# Fitting a minibinder to a Nitrosotenuis substrate-binding protein

Let's begin with the surface the binder covered: a hydrophobic helical patch edged with glutamates, a stretch of loops, and another patch of aliphatic and aromatic side chains. It belongs to an ABC transporter substrate-binding protein from Nitrosotenuis, possibly just one domain of it.

Here is the target: MHAKRIVSFLPSATELMYELGAEENIVGVTHECIYPQQAKTKLRIINSVFDPEKMTSKQIDDKVSELVREGKDIFTVNEANLKEANPDLIIAQGTCAVCSAYTNEVNKALQILQKRPQVLVLDPHTIEEILGTIIEIAQKIGKEKEGEKLAESLKKELILSNPKMSKVKKCCA

And here is the 79-residue starting binder: GKKKKKEEYFEEYLNFLAPMAPTIRDQIKIVAALKEILEKAKSEEELVRLIREYLEDNPGSFTGSQKKKLKYAEYMLRQ

Predicted starting complex, target first:
Amino acid sequence: MHAKRIVSFLPSATELMYELGAEENIVGVTHECIYPQQAKTKLRIINSVFDPEKMTSKQIDDKVSELVREGKDIFTVNEANLKEANPDLIIAQGTCAVCSAYTNEVNKALQILQKRPQVLVLDPHTIEEILGTIIEIAQKIGKEKEGEKLAESLKKELILSNPKMSKVKKCCA
Amino acid sequence: GKKKKKEEYFEEYLNFLAPMAPTIRDQIKIVAALKEILEKAKSEEELVRLIREYLEDNPGSFTGSQKKKLKYAEYMLRQ
């Protein structure tokens, strides 16, 4: 069954779902999901603990160091908005120890929700794996044809702008 | 000791930087840039320096919230 109510913790996945024509299925995003501009109108599930946009780099560094020393998170889950979103799919980054900045928020989201959503973990390390995430997301939302077309279009675009990439083999032969 | 090889630092920085990309195309650019840096760097120290130079040379790409994430990531890497 295809996902109908998607919370995205990843800006690139949010943008991708707009490119695939699935924006009506996006029910929550983070404060970092700013492209396309319409993404700013979606419910915000993750917010910063403090507002960094009016702070100097030194002020940010000092505040982050303070919060980490105190064992506190630098992001929060908006519980009311998450419950309103009521997702059947969460798209997130991997849950490794080094990635803990996002792991806490995803775990908190799972604890808050009465009905447990599927979690799609995206952790690409290569351009081929990034193109593969297009296919994974498209499959979850029932946009398989659109996903294949987009991945092929991006491969063509990358080859034309960087000839070295023309030697990249097709990952699914 | 927490003695890490440059490949381990590369993966850690990749895991923090790639998810901050606002679009799929920006994500691809970040991965390509970090791979080029990995190939150039001759040591762990040089890798970290080159990544920091890359980030400083592209200041319009990062919001205050993204800088907050970078500082958090760097702090966690030093534990």

The binder's helix 1 lay against target Q93, V98 and H125, and the following loop passed target S12. Helix 2 covered target I127, I130 and I134, while helix 4 reached target F50, V68 and I74.

Structures and binding effects alike were computed, and nothing was measured. In each round, a script made one or more swaps in the best binder so far, which I'll call the parent.

## Round 1: N15R

Following N15R, the binder was predicted to bind about as strongly as before. The helix 1 asparagine had hydrogen-bonded to target H125 and, through its backbone, to target Q93. Arginine kept both bonds and added a salt bridge to target D123, but that wasn't enough to replace the parent.

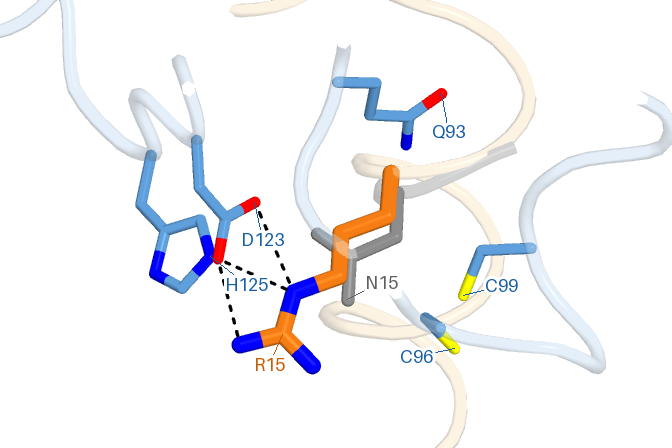
N15R beside target Q93, D123 and H125, with the old side chain gray, the new one orange and target residues blue. Each close-up shows one of several predicted models, with close polar atoms joined by dashes; the text goes by what most predictions agree on, which may be fewer bonds.

## Round 2: I24F/I28F

The computed effect of I24F/I28F was unfavorable. In helix 2, binder F24 left target I130 and I134 for L16, while binder F28 added target L131 and L154 to its neighbors. Two rings together may have crowded this patch, and the parent stayed.

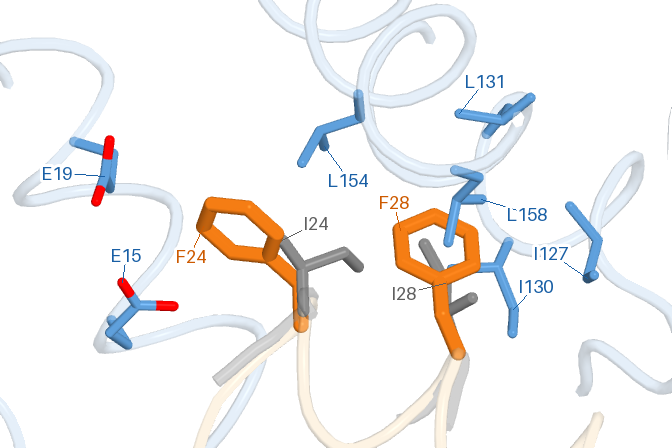
I24F/I28F among target E15, I127, I130, L131, L154 and L158.

## Round 3: A18L/K68M/Y75H

A18L/K68M/Y75H gave a likely better binder, which became the parent. In helix 1, leucine reached target P124, where alanine had made no steady contact. In helix 4, methionine gave up lysine's hydrogen bond to the backbone of target I74 but extended its packing to target I60 and V64. Histidine added a hydrogen bond to target S65. Better hydrophobic coverage is a plausible reason, though we can't credit any one swap.

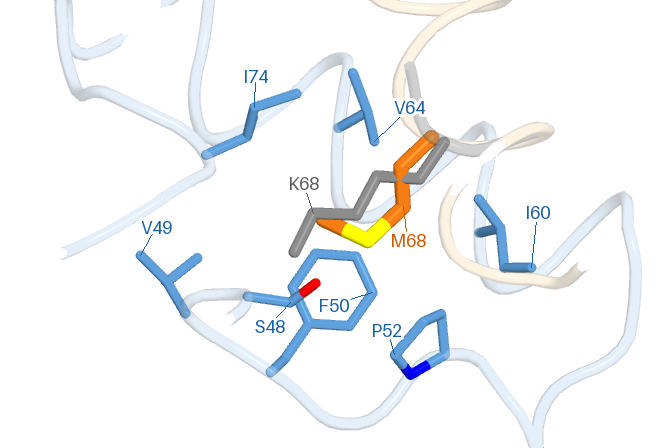
K68M among target F50, P52, I60, V64 and I74.

## Round 4: A21L/I24T/K71E

A21L/I24T/K71E underperformed the parent in the prediction and was dropped. Binder residue 21, in the loop, lost its backbone hydrogen bond to target S12. Threonine slipped off target I130 and I134, and the new helix 4 glutamate sat near the like charge of target D61. Any of these could have hurt.

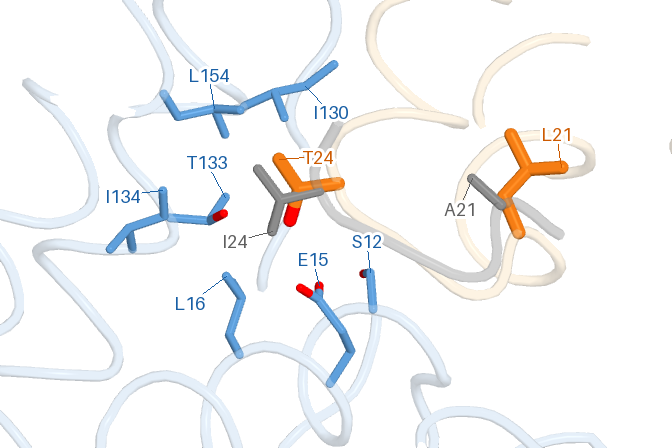
I24T and A21L near target S12, E15, I130, I134 and L154.

## Round 5: Q27M/K69E

With Q27M/K69E, predicted binding stayed about the same, and so the parent remained. In helix 2, methionine still rested on target S12 and I130, without glutamine's hydrogen bond. In helix 4, a salt bridge to target E32 became a pairing of like charges. You might expect a penalty, and the contacts don't explain its absence.

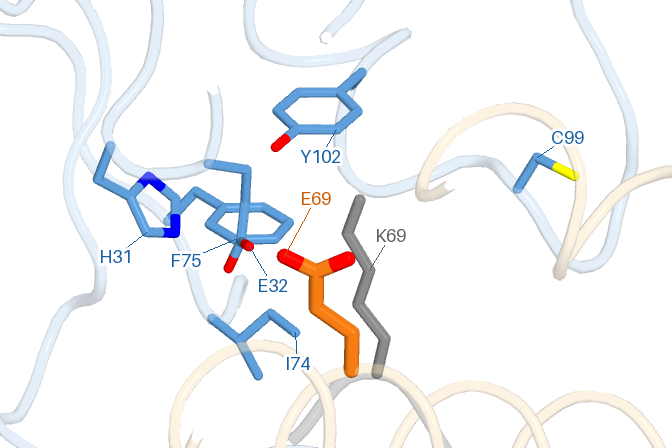
K69E near target E32 and F75.

## Round 6: A21N/I24P/Y72A

A21N/I24P/Y72A was strongly unfavorable for modelled binding and was discarded. The loop again lost its backbone bond to target S12. Proline, which can distort a helix, lost contact with target I130. In helix 4, alanine hardly reached target V64, V68 and I74, which tyrosine had covered. The damage may have been cumulative.

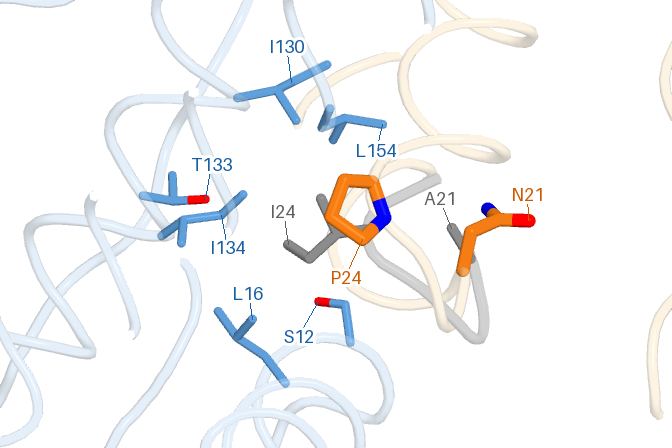
I24P and A21N near target S12, I130, I134 and L154.

## Round 7: K67E

K67E left the binder likely on par with the parent, and wasn't kept. Lysine and glutamate each hydrogen-bonded to target S57 and leaned on target I60, suggesting that this helix 4 position cared little about the sign of its charge.

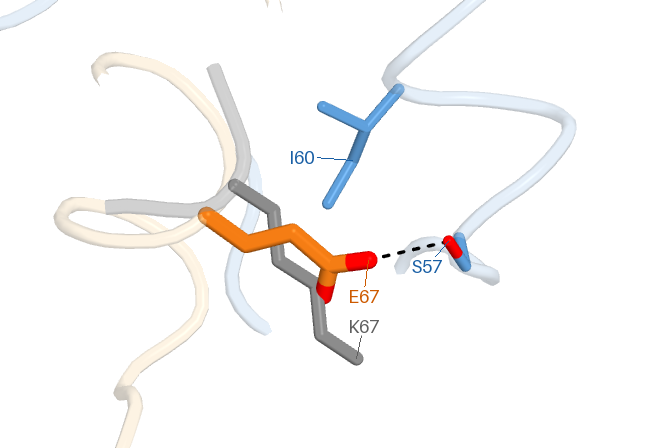
K67E beside target S57 and I60.

## Round 8: P22I

P22I roughly matched the parent in the calculation. The loop proline had only grazed the target, whereas isoleucine settled against target I34 and Y35. That extra packing brought no clear benefit, so proline stayed.

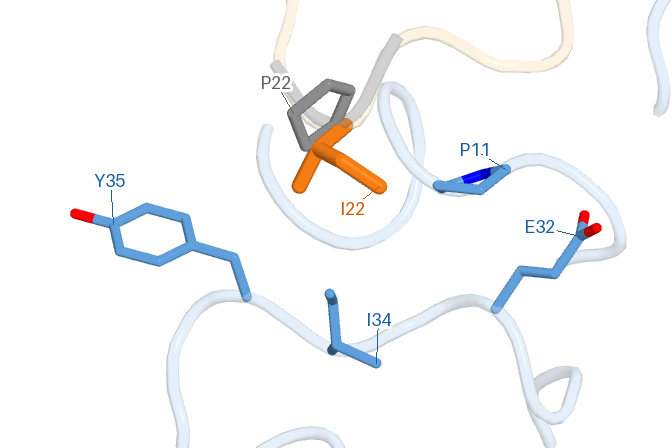
P22I beside target I34 and Y35.

## Round 9: I24F/Y72Q/L77V

After I24F/Y72Q/L77V, the binder was expected to bind about as well as the unchanged parent. This time binder F24 held on to target I130 and I134 and added others, including L16 and I137. In helix 4, glutamine retained only target I74, and valine lost target V98. Gains and losses may have cancelled, but phenylalanine evidently could fit at 24.

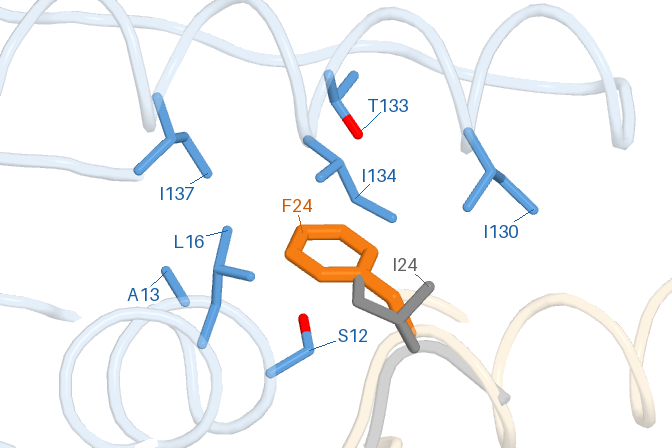
I24F among target S12, A13, L16, I130, I134 and I137.

## Round 10: I28W

The predicted effect of I28W was unfavorable, so isoleucine stayed. Tryptophan still met target I127 and L158 but lost I130, and binder A21 lost its backbone bond to target S12. The double ring was probably too bulky, disturbing the nearby loop.

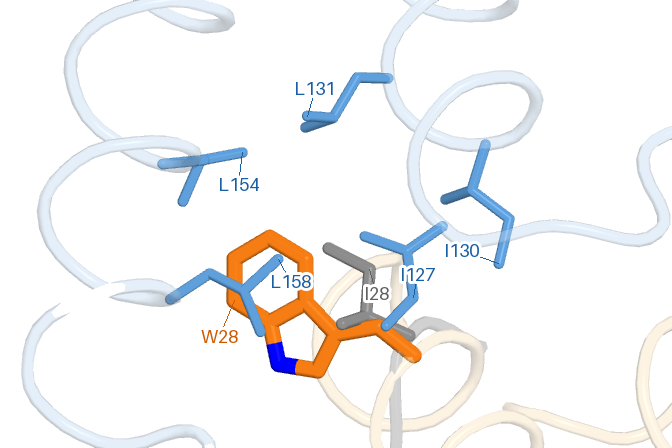
I28W among target I127, I130 and L158.

## Round 11: N15R/P22K/S65D

N15R/P22K/S65D was likely no better or worse than the parent, which remained. Arginine bridged to target D123 but lost the bonds to target Q93 and H125. Lysine lay on target I34 and Y35. In helix 4, aspartate traded hydrogen bonds with target H31, E32 and E53 for one with target S48. These exchanges seem to have balanced out.

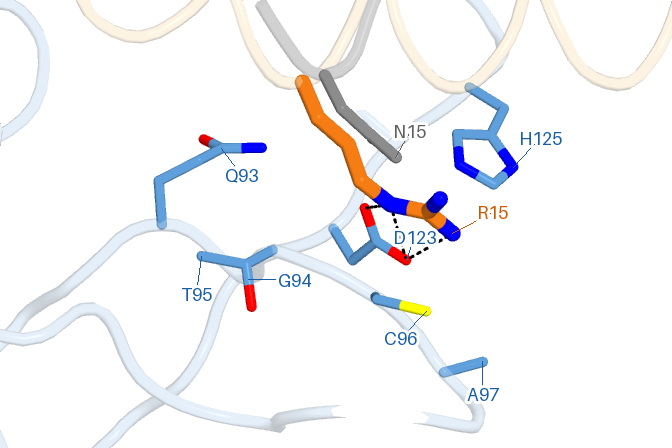
N15R near target Q93, T95, C96, D123 and H125.

## Round 12: N15K/A32L

N15K/A32L came out level with the parent in the prediction and wasn't adopted. Lysine lost asparagine's hydrogen bonds. In helix 2, leucine gained packing on target I127, while binder V31 lost target T126 and I130. So asparagine's bonds appeared dispensable, at least in this combination.

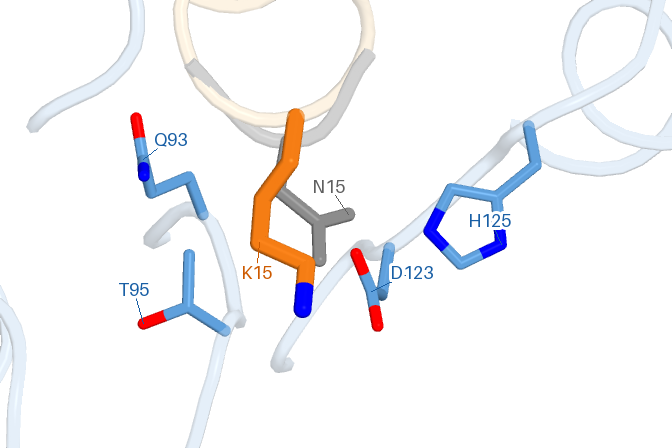
N15K near target Q93, T95 and H125.

## Round 13: N15K/P22K/K69E

Following N15K/P22K/K69E, modelled binding was about as strong as before, and the parent stood. The lysines at 15 and 22 rested on target T95 and I34, respectively. Binder E69 again faced target E32 without an evident penalty, suggesting that the original salt bridge contributed little.

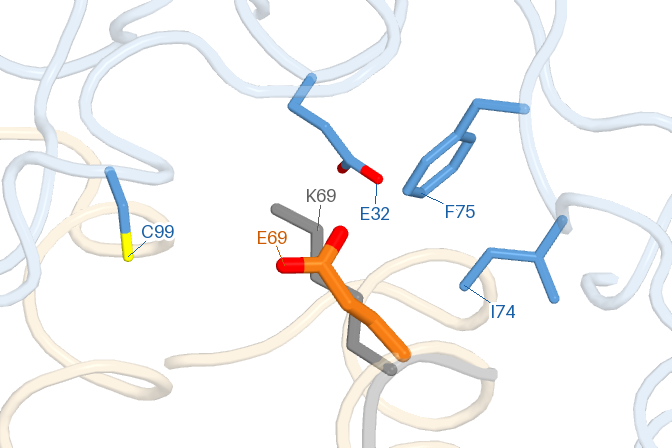
K69E near target E32, I74 and F75.

## Round 14: P19G/K67E

P19G/K67E had a favorable computed effect and made the new parent. Glutamate kept the contacts with target S57 and I60. In helix 1, glycine gave up proline's packing on target Q93. Since K67E alone had been neutral, P19G was implicated, by itself or in combination. Removing proline may have relaxed the backbone, but the contacts don't account for the gain.

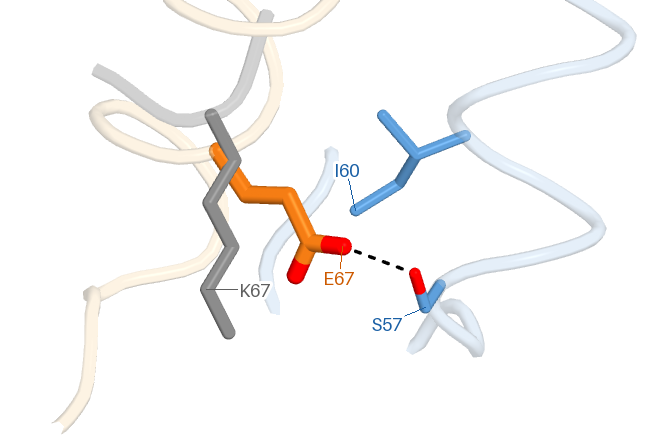
K67E next to target S57 and I60.

## Round 15: A21Y/T23Y

A21Y/T23Y gave a likely far poorer binder and was set aside. Binder Y23 kept threonine's neighbors, target E15 and Y35, and added a backbone bond to E15. However, residue 21 lost its bond to target S12, and binder Q27 lost its packing on target S12 and I130. Two large rings probably displaced this close-fitting loop.

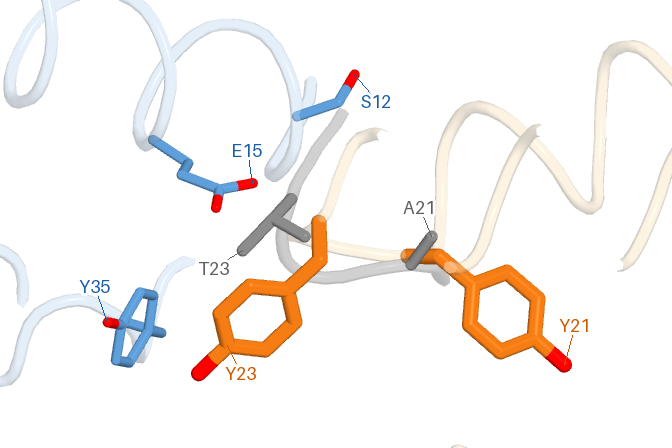
T23Y and A21Y near target S12, E15 and Y35.

## Round 16: F16V

F16V outperformed the parent in the prediction and replaced it. By then, this helix 1 phenylalanine made no steady target contact, and neither did valine. Elsewhere, binder K71 gained a salt bridge with target D61, while binder S65 lost its bonds to target H31 and E32. The benefit was presumably indirect, perhaps a change in how the helices sat.

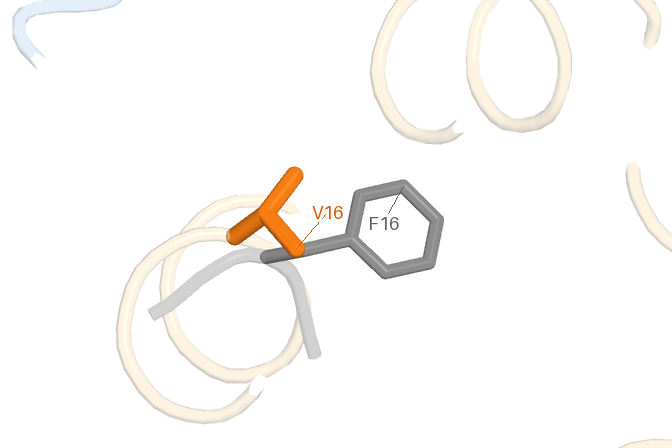
F16V, with no target residue close enough to be drawn.

## Round 17: N15R/I24V/I28F

With N15R/I24V/I28F, predicted binding held about steady, and the parent was retained. Arginine again paired with target D123. Valine kept target I130 but lost I134, while phenylalanine added target L131 and L154. A smaller residue at 24 may have left room for the ring.

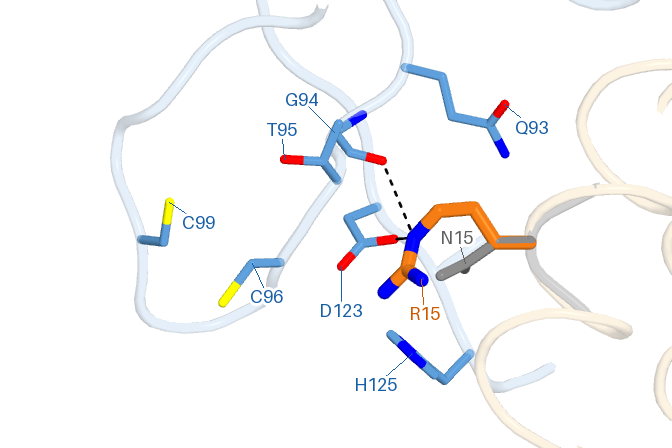
N15R near target Q93, G94, T95 and D123.

## Round 18: E11L/N15R/I28F

E11L/N15R/I28F had no clear effect on computed binding and wasn't kept. In helix 1, leucine replaced glutamate's hydrogen bond to target H125 with packing. Arginine reached target D123, but binder K71 lost its bridge to target D61. Binder F28 made its wider contacts beside the original I24, so it didn't seem to need a smaller neighbor.

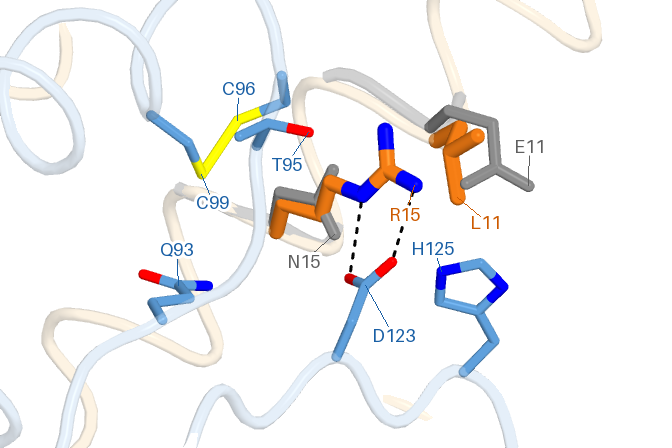
N15R and E11L near target Q93, C96, D123 and H125.

## What this target wants

The best design came from round 16 and carried F16V/A18L/P19G/K67E/K68M/Y75H. It was predicted to bind far better than the start, with a confidently modelled interface.

Here is its sequence: GKKKKKEEYFEEYLNVLLGMAPTIRDQIKIVAALKEILEKAKSEEELVRLIREYLEDNPGSFTGSQEMKLKYAEHMLRQ

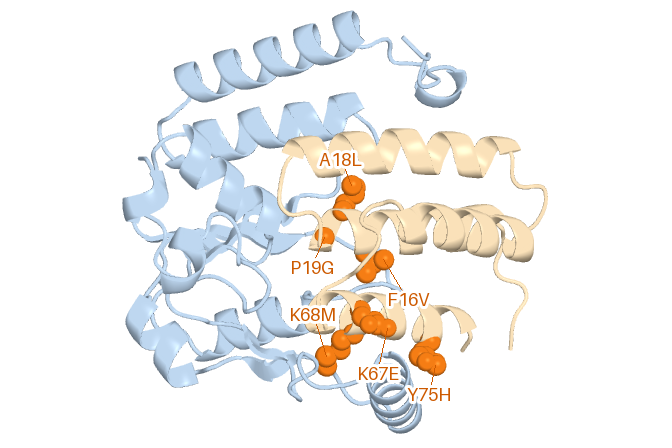
The whole final complex, with the target pale blue, the binder pale orange and side chains that differ from the start as orange spheres.

So what should you take away? The predictions favor moderate hydrophobes at binder 24 and 28, covering target I127, I130, I134 and L158. Phenylalanine was tolerated at either position, but the pair fared worse, as did tryptophan at 28. They also favor alanine at binder 21. Every design that lost its backbone bond to target S12 did worse, although other changes always came with that loss.

In helix 4, the favored design put binder M68 on target F50, P52 and I74, with binder Y72 and H75 over target V68. In helix 1, it had L18 on target P124, and valine and glycine at 16 and 19.

Around these, binder N15 bonded to target Q93 and H125, binder R25 paired with target E19 and E157, and binder K71 paired with target D61. Binder positions 15, 22, 67 and 69 accepted quite different side chains, and a new salt bridge to target D123 never brought a clear gain. Overall, the predictions favor covering both hydrophobic patches while avoiding too much bulk in helix 2 and the loop before it.